# Reading mutations in a nanobody against HigB

The target is the mRNA interferase HigB.

Target sequence: MRLINTSILDKFQREHADVRAALAFWRVEVEHADWKRPQDIKDRFSHVDFLAGNRVIFNIKSNNYRLVVIVFYRDGVVSIDWVGTHAQ

Starting nanobody, numbered sequentially along the chain: QVQLVESGGGLVQPGGSLRLSCAASGFSGFFASVYAAGWFRQAPGQGLEAVAAIRTDDDAIYYADSVKGRFTISRDNSKNTLYLQMNSLRAEDTAVYYCAAVGKPGGGSFYDIAYWGQGTLVTVSS

The predicted pose of the binder on its target:
């Protein structure tokens, strides 16, 4: 998949050292993935929530952090929508 | 408690080679049991770049386009060590190199446990 809107992710990684490695590996996983449908995501990620409008929530570090993306399955694109702490 | 310690950095001329090592302590067989492990680098004033990674379940290997054909990631589970062999080094490879790993989700979030080394400096200069 091609990642877009990654500036949000870059900023969050600078501000939160404890999640930096997990997000770096997440980016590598996504960039090498070919997601055609939600099940392809479920095959690799055990704790994701699927929302309307092709939104996917990834829970990171025991629910300390959440990453929300929009998946454009036809175009092979993943757009970063929001990243933050669980309390946000 | 697991600690990752990088070594093998230093000053090298362009075209030279270095081998980085990342030793895990506090858990025997660490690099056999994690979900993924890899090397990341950061040049001064730059963002973090993934250099190479390996997934343990299927041995899938990733390389950044900038290092393909020059760098080789490997692991020796008997020595509890991750390696990065760097050949044909260029000035743009100058960075602090970090070893990192992520554990399998233990019953909650994906990448529940992440490990990050202190870094080793690689300088490629004449």
């Amino acid at each position: 998949m091609r990642l877009i809107n990654t500036s949000i992710l870059d900023k969050f990684q600078r501000e939160h050292a404890d999640v930096r490695a997990a997000l770096a590996f997440w980016r590598v996983e996504v960039e090498h993935a070919d997601w055609k449908r939600p099940q392809d995501i479920k095959d690799r990620f055990s704790h994701v929530d699927f929302l309307a409008g092709n939104r996917v929530i990834f829970n990171i570090k025991s629910n300390n952090y959440r990453l929300v993306v929009i998946v454009f399955y036809r175009d092979g694109v993943v757009s970063i929508d929001w990243v933050g702490t669980h309390a946000q | 408690q697991v600690q990752l310690v990088e070594s093998g950095g230093g000053l090298v001329q362009p075209g030279g080679s270095l081998r980085l090592s990342c030793a895990a302590s506090g858990f025997s067989g660490f690099f056999a049991s994690v979900y993924a492990a890899g090397w990341f680098r950061q040049a001064p004033g730059q963002g973090l770049e993934a250099v190479a990674a390996i997934r343990t379940d299927d041995d899938a290997i990733y390389y950044a386009d900038s290092v393909k054909g020059r760098f080789t990631i490997s692991r020796d589970n008997s020595k509890n060590t991750l390696y990065l062999q760097m050949n044909s080094l260029r000035a743009e490879d100058t960075a602090v190199y970090y070893c990192a790993a992520v554990g399998k989700p233990g019953g909650g979030s994906f990448y529940d446990i992440a490990y990050w080394g202190q870094g080793t400096l690689v300088t490629v200069s004449s």

All structures and binding outcomes here are computed predictions, not laboratory measurements.

## Y to N at position 62

The binder's Y62, in CDR2, rests against target V28 and H32. What does a smaller, polar asparagine do there?

The mutation is predicted to be harmless, and the starting design remains the baseline. N62 keeps only the H32 contact, so reaching V28 from here seems dispensable.

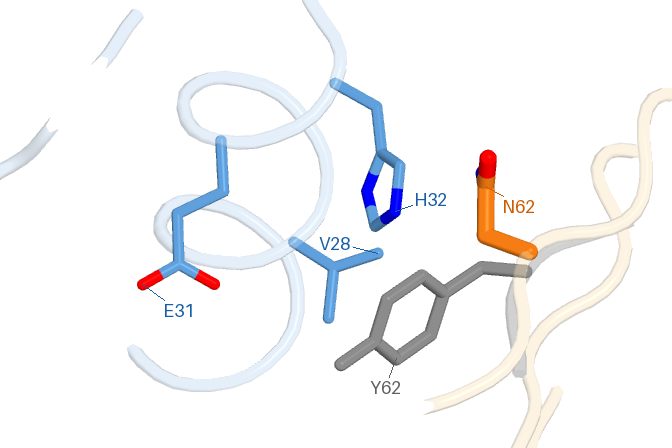
Y to N at position 62, with the old side chain gray, the new one orange and target V28, E31 and H32 blue. Dashes in these pictures mark polar contacts in a single prediction; the text follows the consensus of the predictions, so the two can differ.

## A to Y at position 36

In CDR1, A36 touches target F25. How does a much larger tyrosine fare?

This design is a better predicted binder and becomes the baseline. Y36 contacts target F25, V28 and E29 and hydrogen-bonds to E29. Its ring and hydroxyl probably suit this hydrophobic patch with an acidic edge.

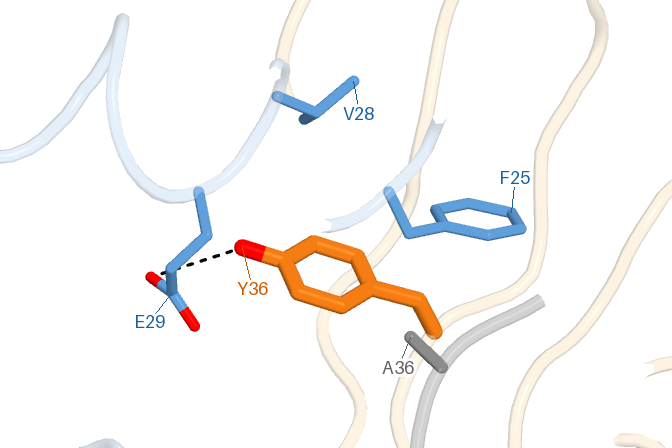
A to Y at position 36, beside target F25, V28 and E29.

## A to G at position 114

A114, in CDR3, grazes target A21 and A22. What happens without its methyl group?

The mutation is predicted to be helpful and is carried forward. G114 only brushes A21, so new contacts do not explain the gain.

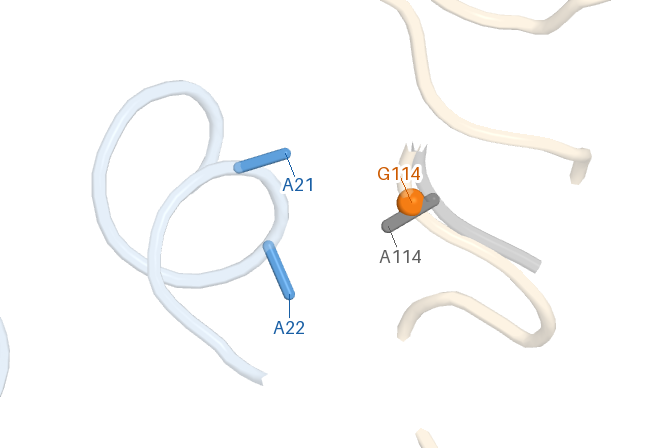
A to G at position 114, near target A21 and A22.

## G to I at position 114

What if isoleucine replaces that glycine, which just reaches target A21?

The design is a far poorer predicted binder, so glycine stays. I114 contacts target A22 and K61, while binder F40, V102 and W116 lose contacts with target V28, A21 and R20, respectively. Bulk here may shift the binder along the target helix, which fits the order of glycine, then alanine, then isoleucine.

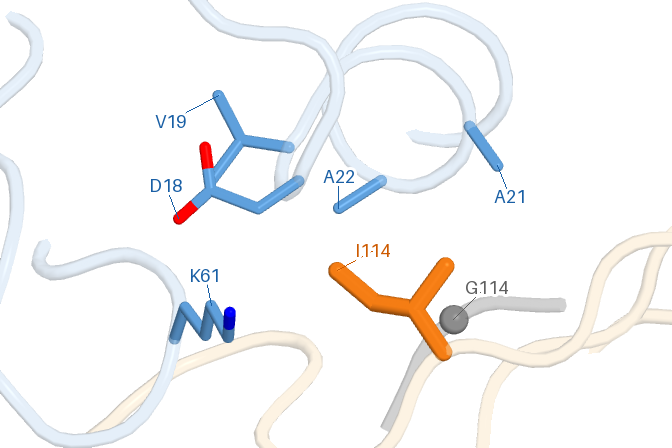
G to I at position 114, with target A21, A22 and K61.

## A to M at position 37

The binder's A37 lightly touches target F25. Does a long methionine change anything?

Predicted binding is about the same, and the baseline stands. M37 makes equally faint contact, suggesting its extra length goes unused.

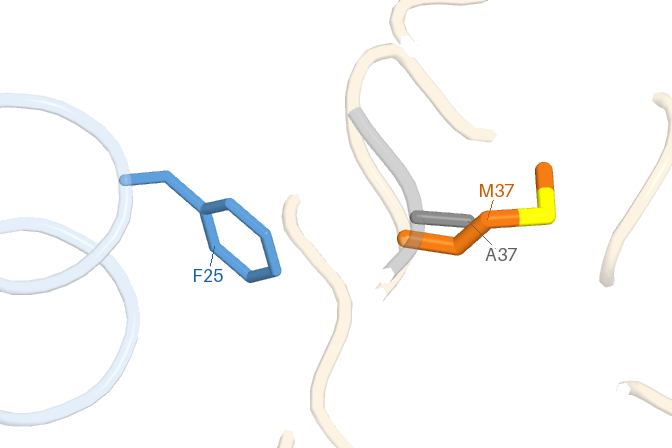
A to M at position 37, near target F25.

## R to Y at position 55 and F to S at position 110

R55, in CDR2, forms a salt bridge with target E29 and lies against the like-charged R44. F110, in CDR3, contacts target W26, F45 and N59, sharing a backbone hydrogen bond with N59. How do tyrosine and serine compare?

The pair underperforms heavily in silico and is dropped. Y55 only skims V28 and E29, S110 meets target H47, and binder D57 loses its salt bridge to R44. Lost charge pairing, lost hydrophobic packing or both could be responsible.

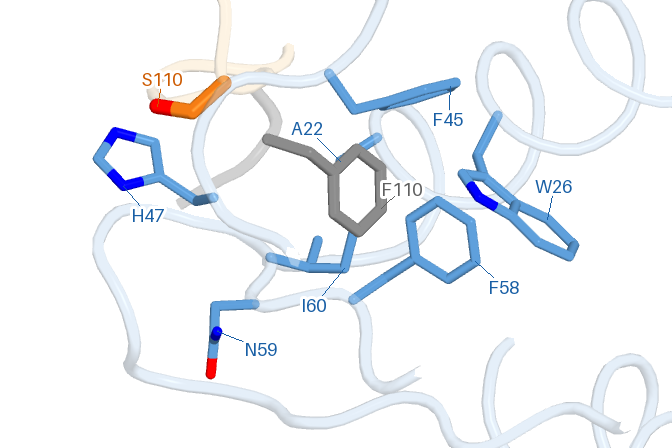
F to S at position 110, with target W26, F45, H47 and N59.

## G to S at position 107

The backbone of G107, in CDR3, hydrogen-bonds to target H47. What does serine do?

It leaves predicted binding much as it was and is not kept. S107 only grazes target H47 and S62, but a new backbone bond between binder G108 and target N63 may compensate.

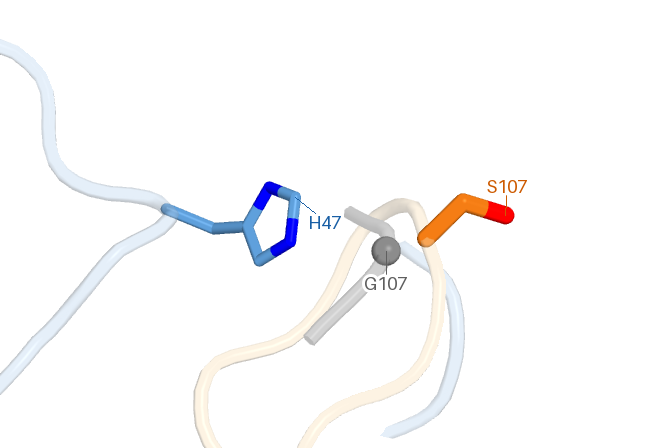
G to S at position 107, beside target H47.

## F to T at position 110

What follows when a small threonine replaces the binder's F110 against target W26, F45 and N59?

The design roughly ties in silico, leaving the baseline unchanged. T110 loses those contacts and scarcely reaches target R44. Its neighbors may make up the difference: binder Y111 gains contact with F45, while S109 and D112 hydrogen-bond to target H47 and S62.

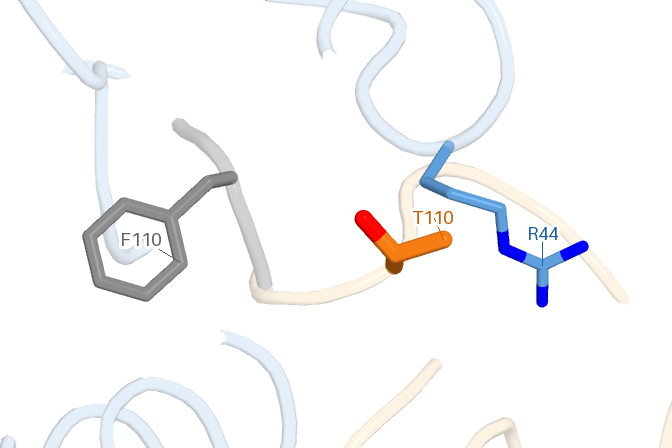
F to T at position 110 near target R44, with the old binder overlaid on the new pose.

## P to S at position 105 and F to L at position 110

P105, in CDR3, has no stable target contact, whereas F110 sits against target W26, F45 and N59. What comes of serine and leucine together?

They are predicted to be harmless, but are not retained. S105 also lacks a steady partner. L110 touches target W26, F45 and I60 and keeps the N59 backbone bond, so an aromatic ring appears unnecessary.

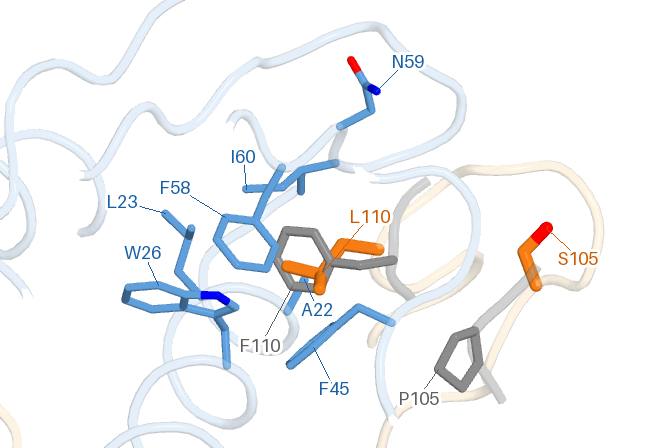
P to S at position 105 and F to L at position 110, with target W26, F45, N59 and I60.

## P to S at position 105

Does swapping the binder's unengaged P105 for serine matter on its own?

Predicted binding hardly moves, and the baseline holds. Serine likewise finds no lasting contact, which probably explains the indifference.

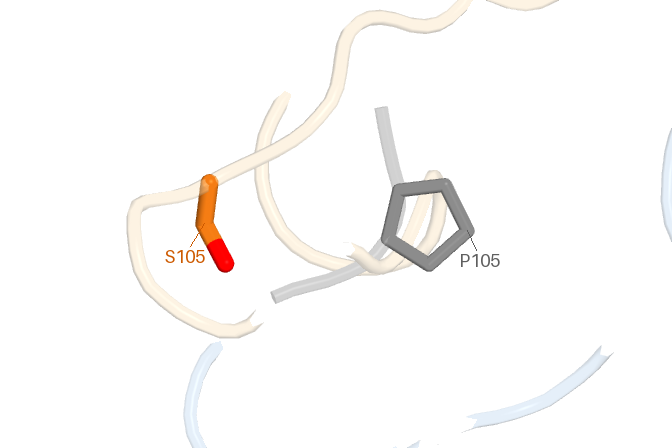
P to S at position 105, with the old binder overlaid on the new pose and no target residue close enough to draw.

## R to L at position 55

The binder's R55 pairs with target E29 but also sits near the positive R44. How does an uncharged leucine do?

It is predicted to be very harmful, so arginine stays. L55 makes only glancing contact with target V28 and R44. The salt bridge likely outweighs any repulsion.

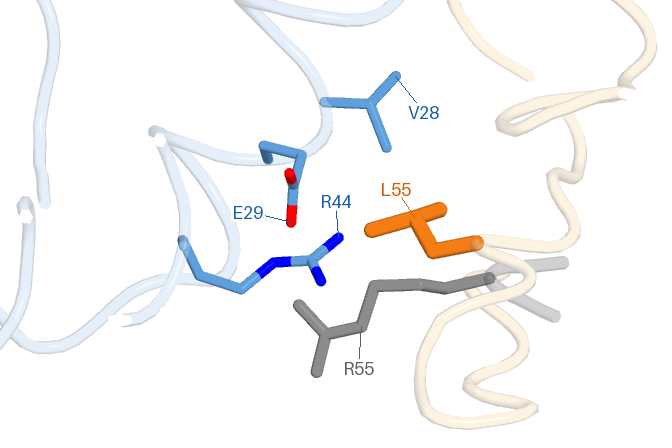
R to L at position 55, with target V28, E29 and R44.

## G to T at position 107

What about a branched threonine in place of binder G107, whose backbone bonds to target H47?

The design performs about equally in silico and is not adopted. T107 merely brushes H47, suggesting that this particular hydrogen bond is expendable.

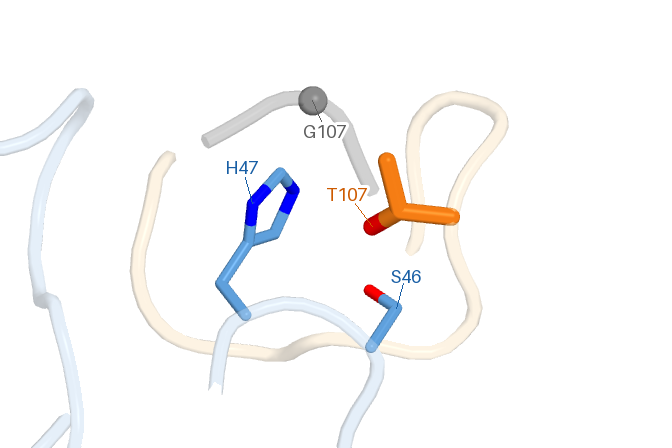
G to T at position 107 near target S46 and H47, with the old binder overlaid on the new pose.

## R to Y at position 55

What happens when the only mutation puts tyrosine in place of binder R55, beside target E29 and R44?

The result is a far poorer predicted binder and is discarded. No reliable pose emerges, so new contacts cannot be read. As with leucine, losing the charge that pairs with E29 is the likely cause, and it could account for the earlier result with S110.

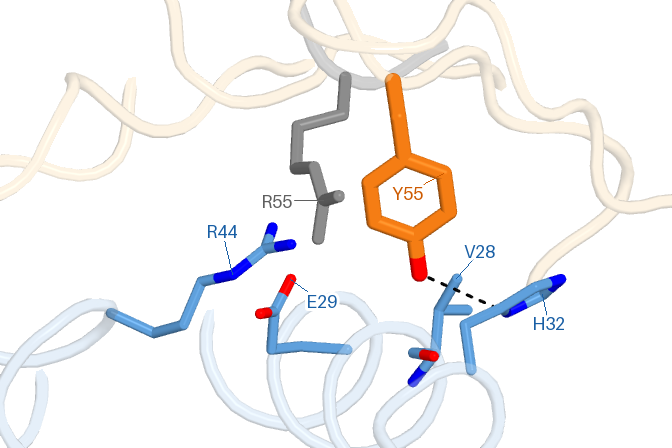
R to Y at position 55, with target V28, E29, H32 and R44.

## A to Y at position 100 and Y to R at position 111

In CDR3, A100 touches target F25, and Y111 lies against target A22, F25 and W26. How do tyrosine and arginine fare in their places?

The design greatly underperforms in silico and is set aside. Its placement is too uncertain to assign contacts. Crowding at 100 or charge on a hydrophobic surface at 111 could be at fault, but neither mutation is tested alone.

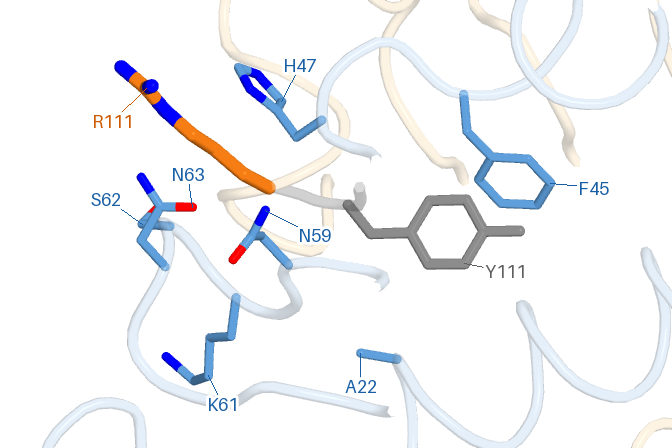
Y to R at position 111, with target A22, F45, H47 and N59.

## A to G at position 53 and G to Y at position 107

A53, in CDR2, contacts target F25, while binder G107 bonds to target H47. What results from shrinking one and enlarging the other?

The combination is predicted to be harmful, and the baseline stays. G53 has no steady contact, and Y107 only skims H47. Lost packing on F25 and added bulk in the loop are both plausible causes.

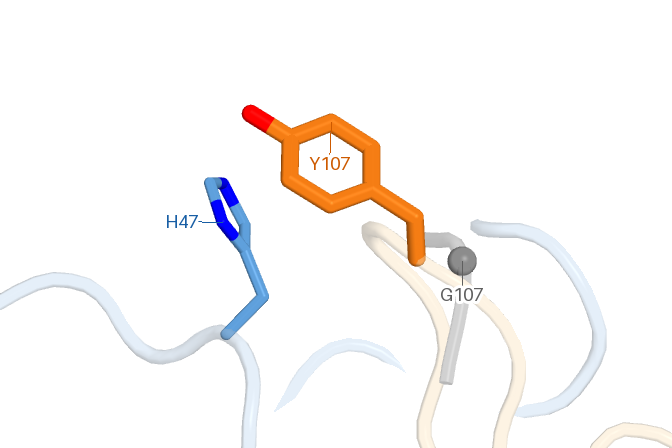
G to Y at position 107, beside target H47.

## Y to V at position 36 and F to V at position 110

Binder Y36 covers target F25, V28 and E29, and binder F110 meets W26, F45 and N59. What does valine at both positions do?

It gives a much poorer predicted binder, which is not kept. V36 touches only F25, while V110 contacts target F45 and F58 and retains the N59 bond. Since position 110 tolerates threonine and leucine, losing Y36 is the likelier cause, though this design cannot separate the two.

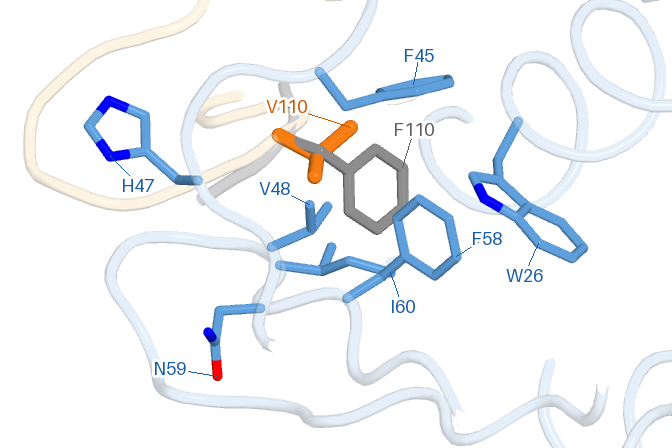
F to V at position 110, with target W26, F45, F58 and N59.

## G to S at position 107 and F to I at position 110

Binder G107 bonds to target H47, and binder F110 rests on W26, F45 and N59. How do serine and isoleucine compare?

The design outperforms the baseline in silico and replaces it. S107 grazes target H47 and S62. I110 contacts target W26, F45, F58 and I60 and keeps the N59 bond, while binder Y111 gains F45. Serine alone changes little, so isoleucine's fit probably drives the gain, though it may depend on the pairing.

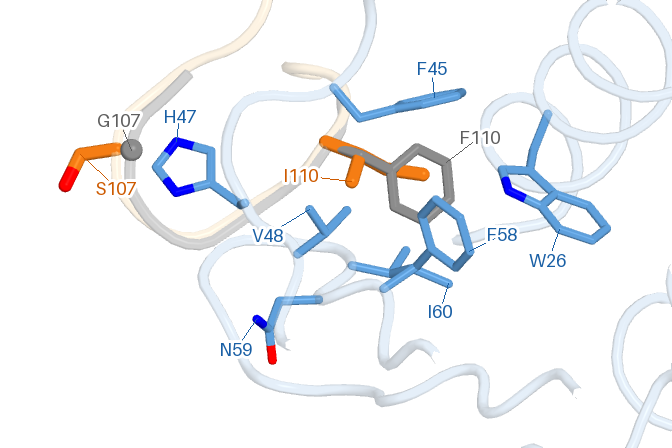
G to S at position 107 and F to I at position 110, with target W26, F45, H47, F58 and I60.

## What the predictions favor against HigB

That last design is the best overall. It carries Y36, S107, I110 and G114 and is a far better predicted binder than the start, with a modelled interface of moderate confidence.

Final sequence: QVQLVESGGGLVQPGGSLRLSCAASGFSGFFASVYYAGWFRQAPGQGLEAVAAIRTDDDAIYYADSVKGRFTISRDNSKNTLYLQMNSLRAEDTAVYYCAAVGKPGSGSIYDIGYWGQGTLVTVSS

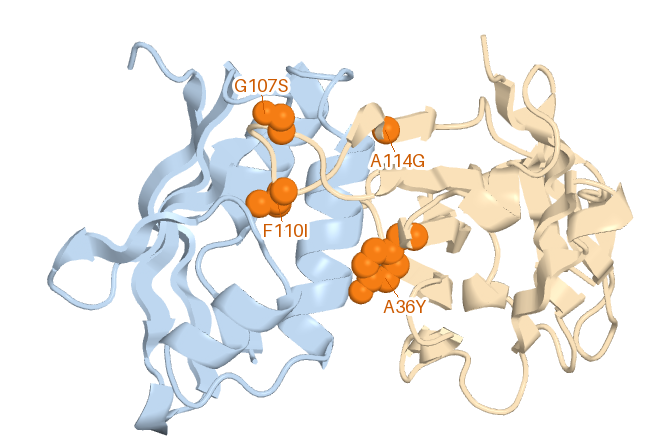
The final complex, with the target pale blue, the binder pale orange and side chains that differ from the start as orange spheres.

The predictions favor hydrophobic cover over the target helix around F25, supplied by binder Y36, F40, A100, V102, Y111 and W116. Target E29 is best served by a hydrogen-bonding tyrosine at binder position 36 and a positive arginine at 55, while binder Y35 and D57 offer polar partners to target R44.

At binder position 110, isoleucine, alongside S107, does best against target W26, F45, F58 and I60, although phenylalanine, leucine and even threonine are tolerated. Position 114 favors glycine. The single mutations tried at 37, 62, 105 and 107 make little predicted difference.

The clearest things to avoid are an uncharged replacement for R55 and bulk at 114. Paired mutations also suggest caution, less conclusively, about shrinking Y36 or A53, putting tyrosine at 100 or 107, and placing a charge at 111.